# Fitting a nanobody to a cupin

The target is a cupin-family protein from Gammaproteobacteria, possibly a single domain of it. The site is a patch of beta strands and neighbouring loops, mixing aliphatic, aromatic and polar side chains.

Target sequence: MKNFYFCKILSLLVLIVWSGQLYAADAPLNTTFELPAMLQGQEMRIVEVNLAPGQASSPHRHNAHVYVYVLQGEVEMQVRGGPIRRLKVGDTFYELPDDIHQVSRNVSTSAPAKFLVHMIKKAGEPATVPVP

Starting nanobody: QVQLVESGGGLVQAGGSLKVSCAASGRTFIVLVMAWFRQAPGKEREFVSGIFINGGTNYADSVKGRFTISRDNTKNTVSLQMDSLKPEDTAVYYCAALVVFLPLRYSSLAGVYWGQGTQVTVSS

In silico complex, binder last:
């Protein structure tokens, strides 16, 4: 059946059957694939985010269910109105569609941080929307 | 590979209640979404309810207020409590899961898996 996706993680270089993307060893992961009938009209986007020492993102929303998994370094993350969470490698963070991501910053002034962002969002809509 | 196994289907009278359950098993993975779909004879498979790893839920309009989805993340089990059942709820109910495999720190693998279904029959 043509509507079935299998993504397989191998080393640093992967052939993904339906996404068709090849990544170089030092390129950040950034891939999107349609979700089948389970979540019709939705897509899953997976993005590797890299924050330089001291770097922070501006407040934003995703209008999506967002699952964060920390790969490297240490970050602070906060949904507006909630507690600031300090996250290290292996820690997770979750955002709801109505959440505003108030704080996303690398707490180190000397080392980079990396995390995976898994988004389940409406197909064709922006992954990130700035907010005041 | 992930395997999904449904249970709890059966025959119930209109106005009654029934609970269906689904367990996900396999090697190391995280289940981001578990969902129920249903297919009645002669109809397309339709979304019933879904639940995200953090507990957030969605329901089809036709079941809101009557059905309650819940999950146990330690057992990777999802359940659908179906109350105030109507003959129109008669269908094969399918469990589905969006799964992320936690491989090496440099990339991730995700996929959607389906169970084989469990029959729910609501008699008038």
């Amino acid at each position: 059946m043509k509507n079935f996706y299998f993504c397989k993680i191998l080393s640093l270089l992967v052939l993904i059957v339906w996404s068709g993307q090849l990544y170089a060893a030092d390129a950040p992961l950034n891939t999107t694939f349609e979700l089948p009938a389970m979540l019709q009209g939705q897509e899953m986007r997976i993005v590797e985010v890299n924050l330089a020492p001291g770097q922070a993102s501006s407040p934003h929303r995703h209008n999506a269910h967002v699952y964060v998994y920390v790969l490297q370094g240490e970050v602070e993350m906060q949904v507006r109105g909630g507690p600031i969470r300090r996250l290290k490698v292996g820690d997770t963070f979750y955002e709801l569609p109505d959440d505003i991501h108030q704080v996303s910053r690398n707490v180190s002034t000397s080392a980079p941080a990396k995390f995976l962002v898994h988004m389940i969002k409406k197909a064709g809509e922006p992954a990130t929307v700035p907010v005041p | 590979q992930v395997q999904l196994v449904e249970s709890g289907g059966g025959l119930v009278q209109a106005g009654g209640s029934l609970k269906v359950s689904c367990a996900a098993s396999g090697r190391t993975f995280i289940v981001l979404v578990m969902a129920w779909f249903r297919q009645a004879p002669g109809k397309e498979r339709e979304f019933v309810s879904g639940i995200f790893i953090n507990g957030g839920t969605n329901y089809a309009d036709s079941v809101k207020g009557r059905f309650t989805i819940s999950r146990d993340n330690t057992k990777n089990t999802v359940s659908l409590q179906m109350d105030s059942l109507k003959p129109e709820d008669t269908a094969v109910y399918y469990c589905a899961a969006l799964v992320v495999f936690l491989p090496l720190r440099y990339s991730s693998l995700a996929g959607v898996y389906w169970g084989q279904g469990t029959q729910v029959t609501v008699s008038s």

Every structure and effect on binding here comes from computation, not experiment. Residues are numbered sequentially along each chain, without an antibody scheme. Each candidate adds two binder mutations to the parent, the best design so far. The first parent has no reliably predicted pose.

## 1. F52D and L102V

With F52D in CDR2 and L102V in CDR3, is the binder predicted to hold the target more firmly? No, less firmly. Both mutations remove hydrophobic surface, but neither design docks reliably, so contacts cannot explain the drop.

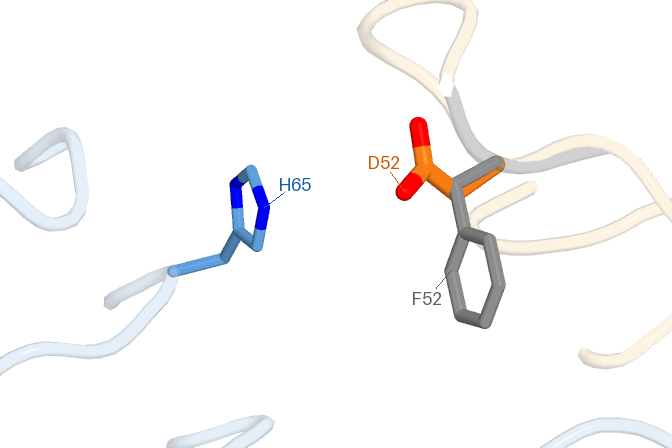
F52D near target H65, with the old binder overlaid on the new pose: old side chain gray, new orange, target residues blue. Only one of the repeated predictions is pictured each time, with dashes for its possible hydrogen bonds; the discussion ignores those that don't recur across predictions.

## 2. G56S and V100T

Do G56S and V100T make a stronger or weaker predicted binder? Stronger, and this becomes the parent. A credible pose appears, with CDR3's T100 packing against target H118 and hydrogen-bonding to it. Threonine keeps valine's branched shape and adds a hydroxyl, plausibly suiting histidine. S56 in CDR2 only grazes target H65 and L96.

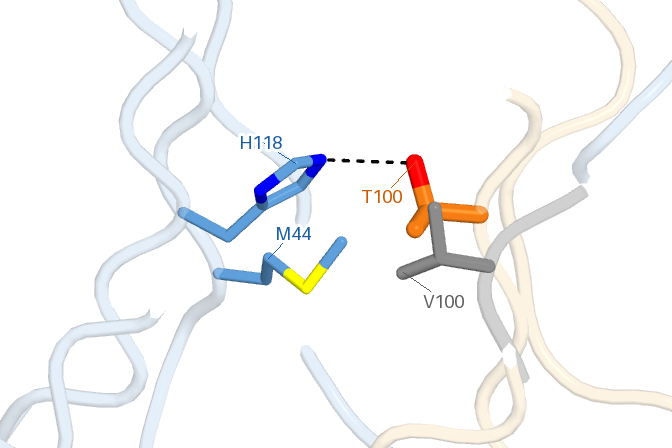
V100T with target M44 and H118.

## 3. L32M and A110E

Are L32M and A110E harmful or helpful to predicted binding? Harmful, apparently. The pose becomes uncertain. In the parent, CDR1's L32 rests against target M44, Y67 and H118, while A110 brushes target F33 and I46. Flexible methionine may fit less snugly, or glutamate's charge may be unwelcome beside hydrophobic residues.

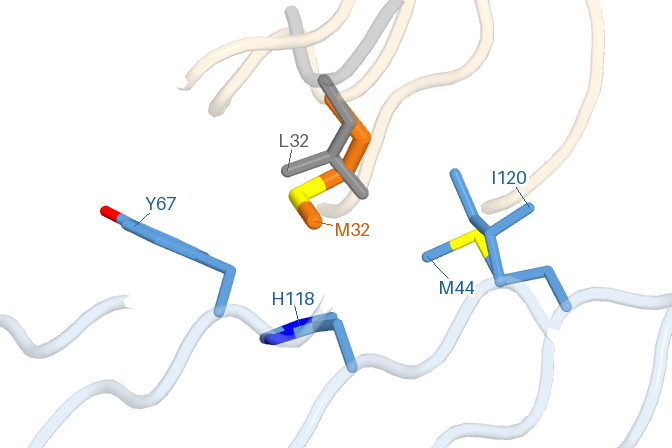
L32M with target M44, Y67, H118 and I120.

## 4. V33I and T100V

Do V33I and T100V undermine the parent's predicted binding? Yes, they weaken it. No dependable pose remains. Valine cannot make T100's hydrogen bond to target H118, a likely cost. Isoleucine may also contribute, enlarging a CDR1 residue that lightly touches target L39 and I120.

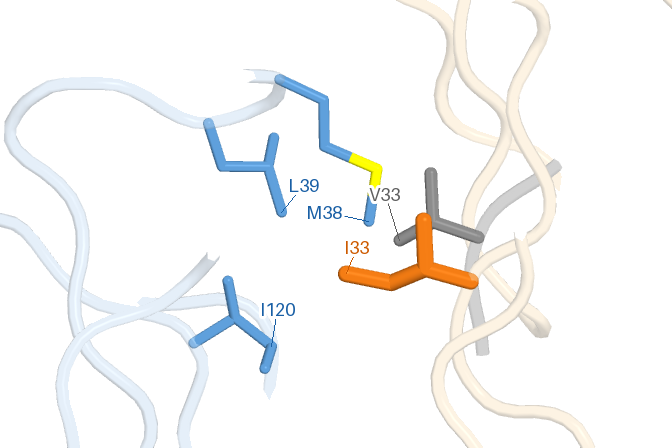
V33I with target M38, L39 and I120.

## 5. F52Y and S108D

Would F52Y and S108D give a firmer modelled grip? Yes, and the candidate becomes the parent. Y52 lies against target H65 and I120, just as phenylalanine does, and CDR3 position 108 has no lasting target contact before or after. Both add polarity, but the contacts leave the gain unexplained.

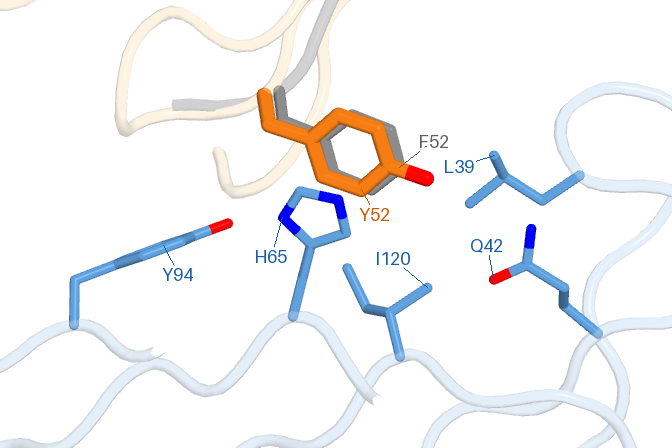
F52Y with target L39, Q42, H65, Y94 and I120.

## 6. T100S and V112A

Is the predicted binder stronger or weaker with T100S and V112A? Much weaker. The pose is no longer reliable. Serine keeps the hydroxyl but lacks threonine's methyl group beside target H118, while alanine shortens a CDR3 side chain that rests on target P36. Lost packing at either position could be responsible.

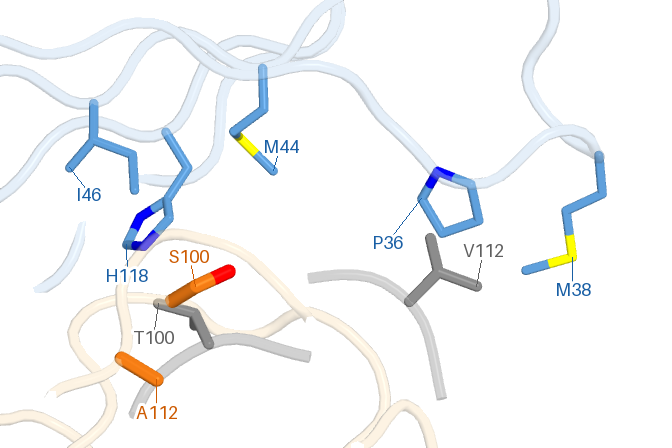
T100S and V112A with target P36, M38, M44, I46 and H118.

## 7. I30F and S107N

Do I30F and S107N harm or help in the model? They appear to harm. CDR1's F30 keeps isoleucine's contact with target Y67 and adds Y69 and T92, while position 107 leaves target L29 to skim F6, C7 and I9.

The pose shifts. Binder F29 and L32 gain contacts, but T100 loses its hydrogen bond and L102 leaves target Y69. The new packing seemingly cannot repay those losses.

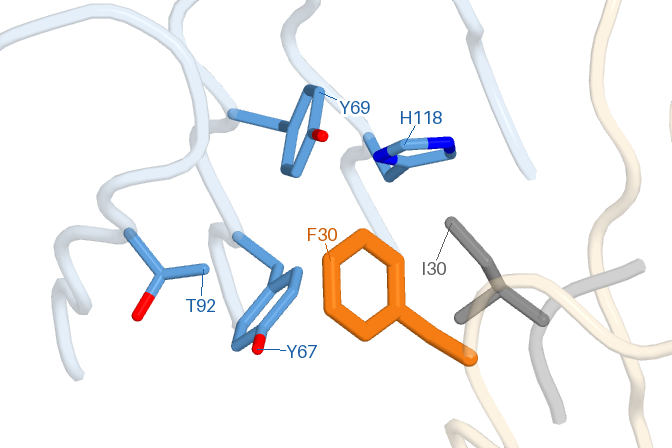
I30F with target Y67, Y69, T92 and H118.

## 8. S56R and V99T

Do S56R and V99T erode the parent's predicted hold? Yes, they do. R56 packs against target H65, which serine only grazes, and binder L98 gains target M38. CDR3 position 99, however, loses its faint contact with target M44. These small changes offer no clear explanation.

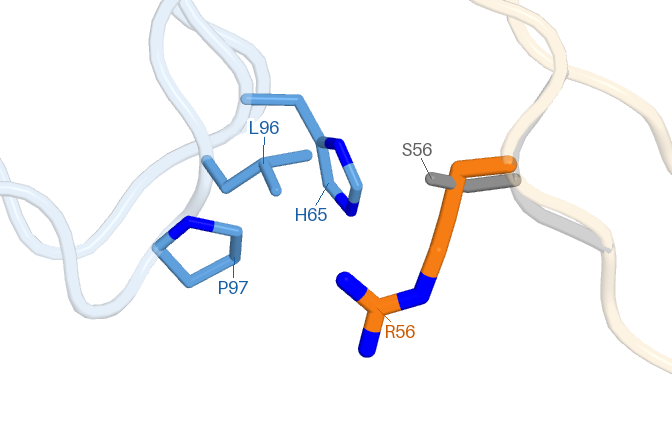
S56R with target H65, L96 and P97.

## 9. V33L and L98F

With V33L and L98F, is the binder expected to hold more firmly? No, far less firmly. L33 trades target M38 for L39 and I120. CDR3's L98 nestles among target F33, L35, M44 and I120, whereas F98 reaches only L35 and L39. Binder L32 also loses target M44, and binder A35 loses M38. A rigid ring may fit this hydrophobic hollow poorly, though V33L could share the blame.

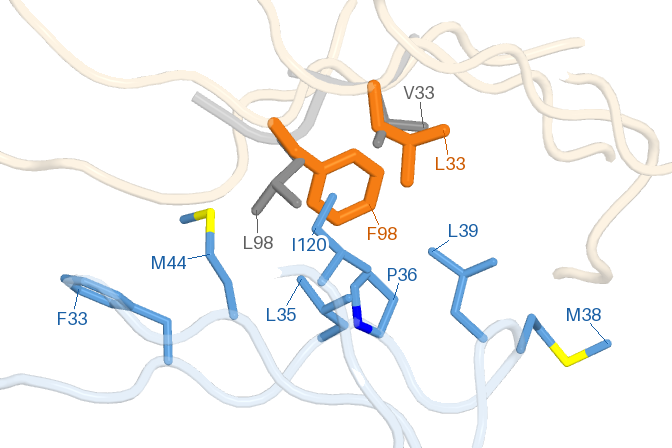
L98F and V33L with target F33, L35, P36, M38, L39, M44 and I120.

## 10. Y52F and L104A

Would you expect a stronger or weaker binder from Y52F and L104A? Weaker, by the prediction. F52 retains tyrosine's contacts with target H65 and I120, but alanine gives up CDR3's packing on target E48, L71 and L116. Either that gap or the missing hydroxyl may matter.

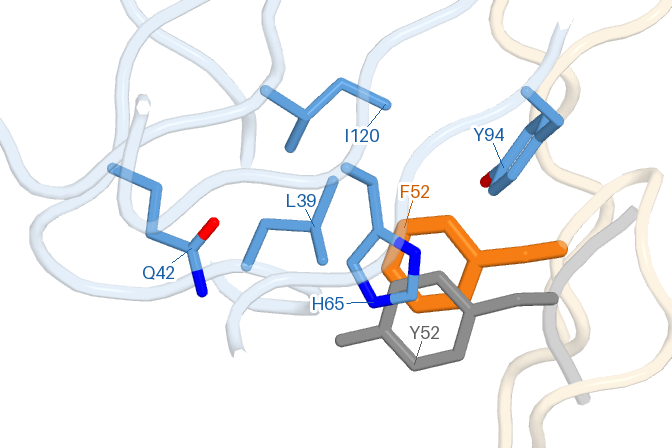
Y52F with target L39, Q42, H65, Y94 and I120.

## 11. L104R and V112L

Are L104R and V112L predicted to harm or help? Neither, apparently, so the parent stays. R104 also abandons target E48, L71 and L116, merely brushing L29. L112 keeps target P36 and adds M38. The effects may cancel, or leucine at 104 may be dispensable.

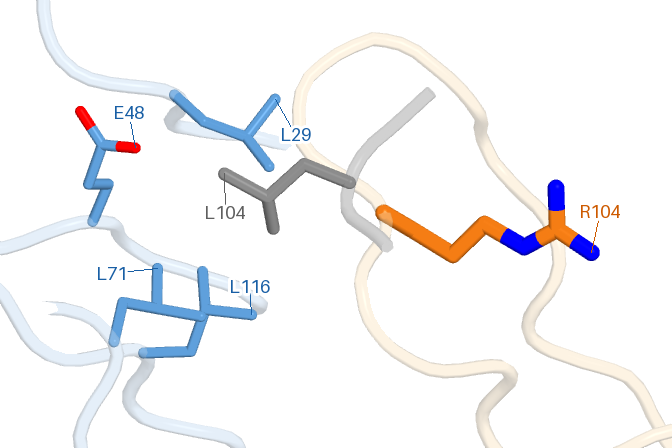
L104R with target L29, E48, L71 and L116.

## 12. V33F and P103T

Do V33F and P103T undercut the parent's predicted binding? No, they improve it greatly, giving a new parent. Binder F33 covers target M38 and L39, where valine packs only on M38. T103 lightly touches target L29 and L116, while proline has no steady contact.

Binder L98, Y106 and L109 gain target M38, L29 and I46 respectively, although binder A35, L104 and V112 each lose a contact. The ring may fill a hydrophobic patch, and removing proline may let CDR3 resettle.

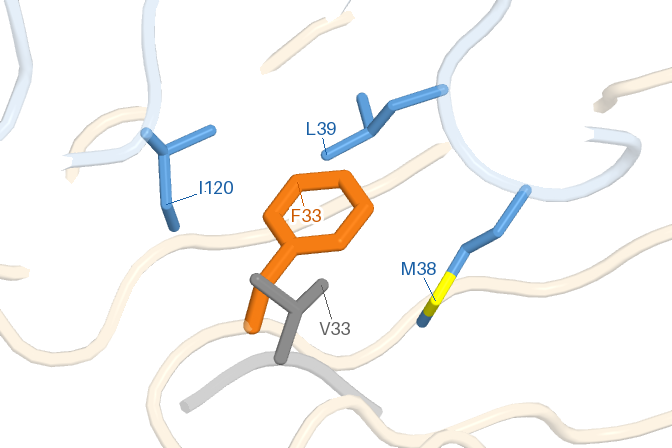
V33F with target M38, L39 and I120.

## 13. N54G and T100V

Would N54G and T100V tighten the modelled hold? No, they loosen it sharply. Glycine keeps only a trace of N54's packing on target Y94. V100 sits against target M44 and H118 but cannot form the hydrogen bond. Binder F37 and L98 lose contacts, while L104 and V112 rearrange theirs. Hydrophobic packing alone seems a poor substitute at 100, though glycine may also destabilize CDR2.

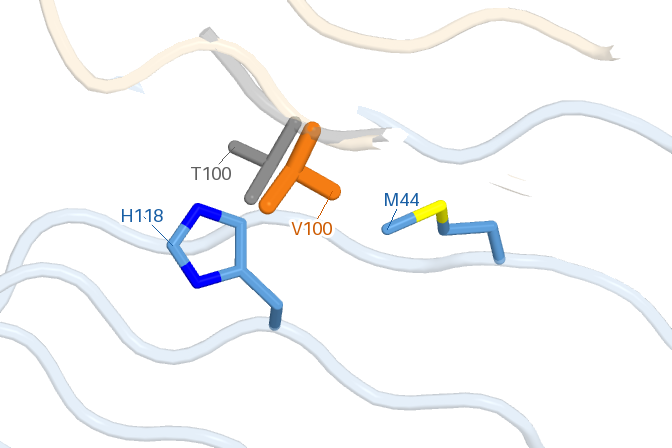
T100V with target M44 and H118.

## 14. I53N and Y113F

Do I53N and Y113F yield a stronger or weaker predicted binder? Neither; it is comparable, and the parent stays. N53 lies against target Y67 and Y94 as isoleucine does, suggesting these tyrosines tolerate a polar neighbour. CDR3 position 113 makes no steady contact either way.

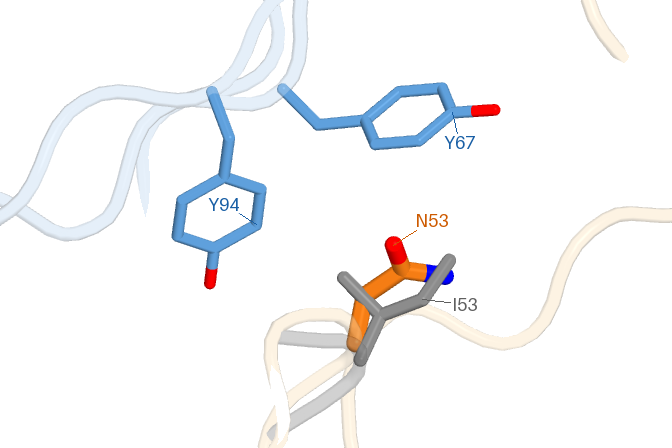
I53N with target Y67 and Y94.

## 15. Y106H and V112I

Are Y106H and V112I harmful or helpful in the model? Apparently neither, so the parent is kept. The smaller H106 retains target L29 but loses S11, while I112 adds target F33 and L35 to valine's M38. Loss and gain may balance.

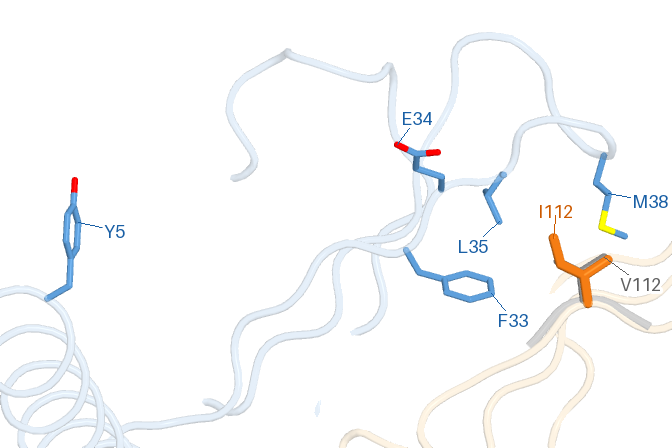
V112I with target Y5, F33, E34, L35 and M38.

## 16. Y52L and I53L

Do Y52L and I53L undermine the predicted binding? Yes, severely. No trustworthy pose survives. In the parent, Y52 meets target H65 and I120, and I53 meets Y67 and Y94. Since position 53 accepts asparagine, losing the ring at 52 is the likelier cause, though leucine's shape at 53 may also matter.

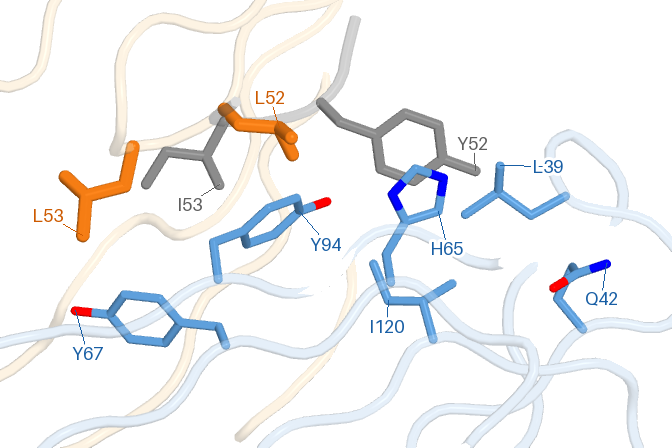
Y52L and I53L with target L39, Q42, H65, Y67, Y94 and I120.

## What this target wants

Candidate 12 is the best overall, carrying G56S, V100T, F52Y, S108D, V33F and P103T. Its interface is confidently modelled, and its predicted binding far exceeds the start's.

Final nanobody: QVQLVESGGGLVQAGGSLKVSCAASGRTFIVLFMAWFRQAPGKEREFVSGIYINGSTNYADSVKGRFTISRDNTKNTVSLQMDSLKPEDTAVYYCAALVTFLTLRYSDLAGVYWGQGTQVTVSS

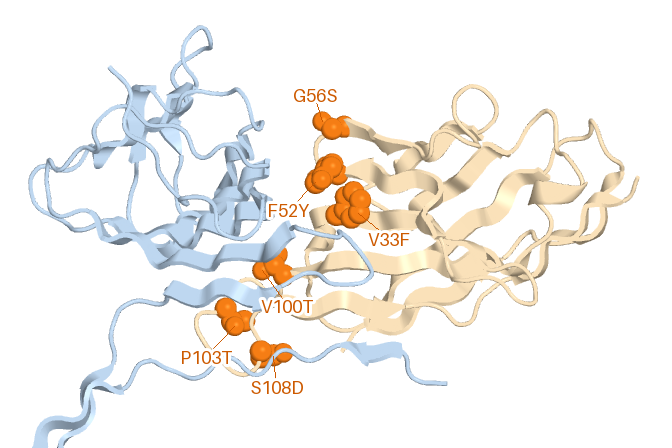
The final complex, target pale blue and binder pale orange, with side chains that differ from the start as orange spheres.

Because mutations come in pairs, each residue's role is an inference. The predictions favor threonine at binder position 100, both hydrogen-bonding to and packing on target H118. Around it, they favor L32 against target M44, Y67 and H118, L98 among target L35, M38, M44 and I120, and phenylalanine at 33 over target M38 and L39.

In CDR2, they favor an aromatic at 52, preferably tyrosine, beside target H65 and I120, with N54 against target Y94. Binder positions 53, 104, 106 and 113 tolerate some change, and 112 accepts larger aliphatic side chains.

The predictions argue against valine or serine at 100, leucine at 52, glycine at 54, rings at 30 or 98, and a charge at 110. Above all, they favor added packing that leaves the hydrogen bond to target H118 intact.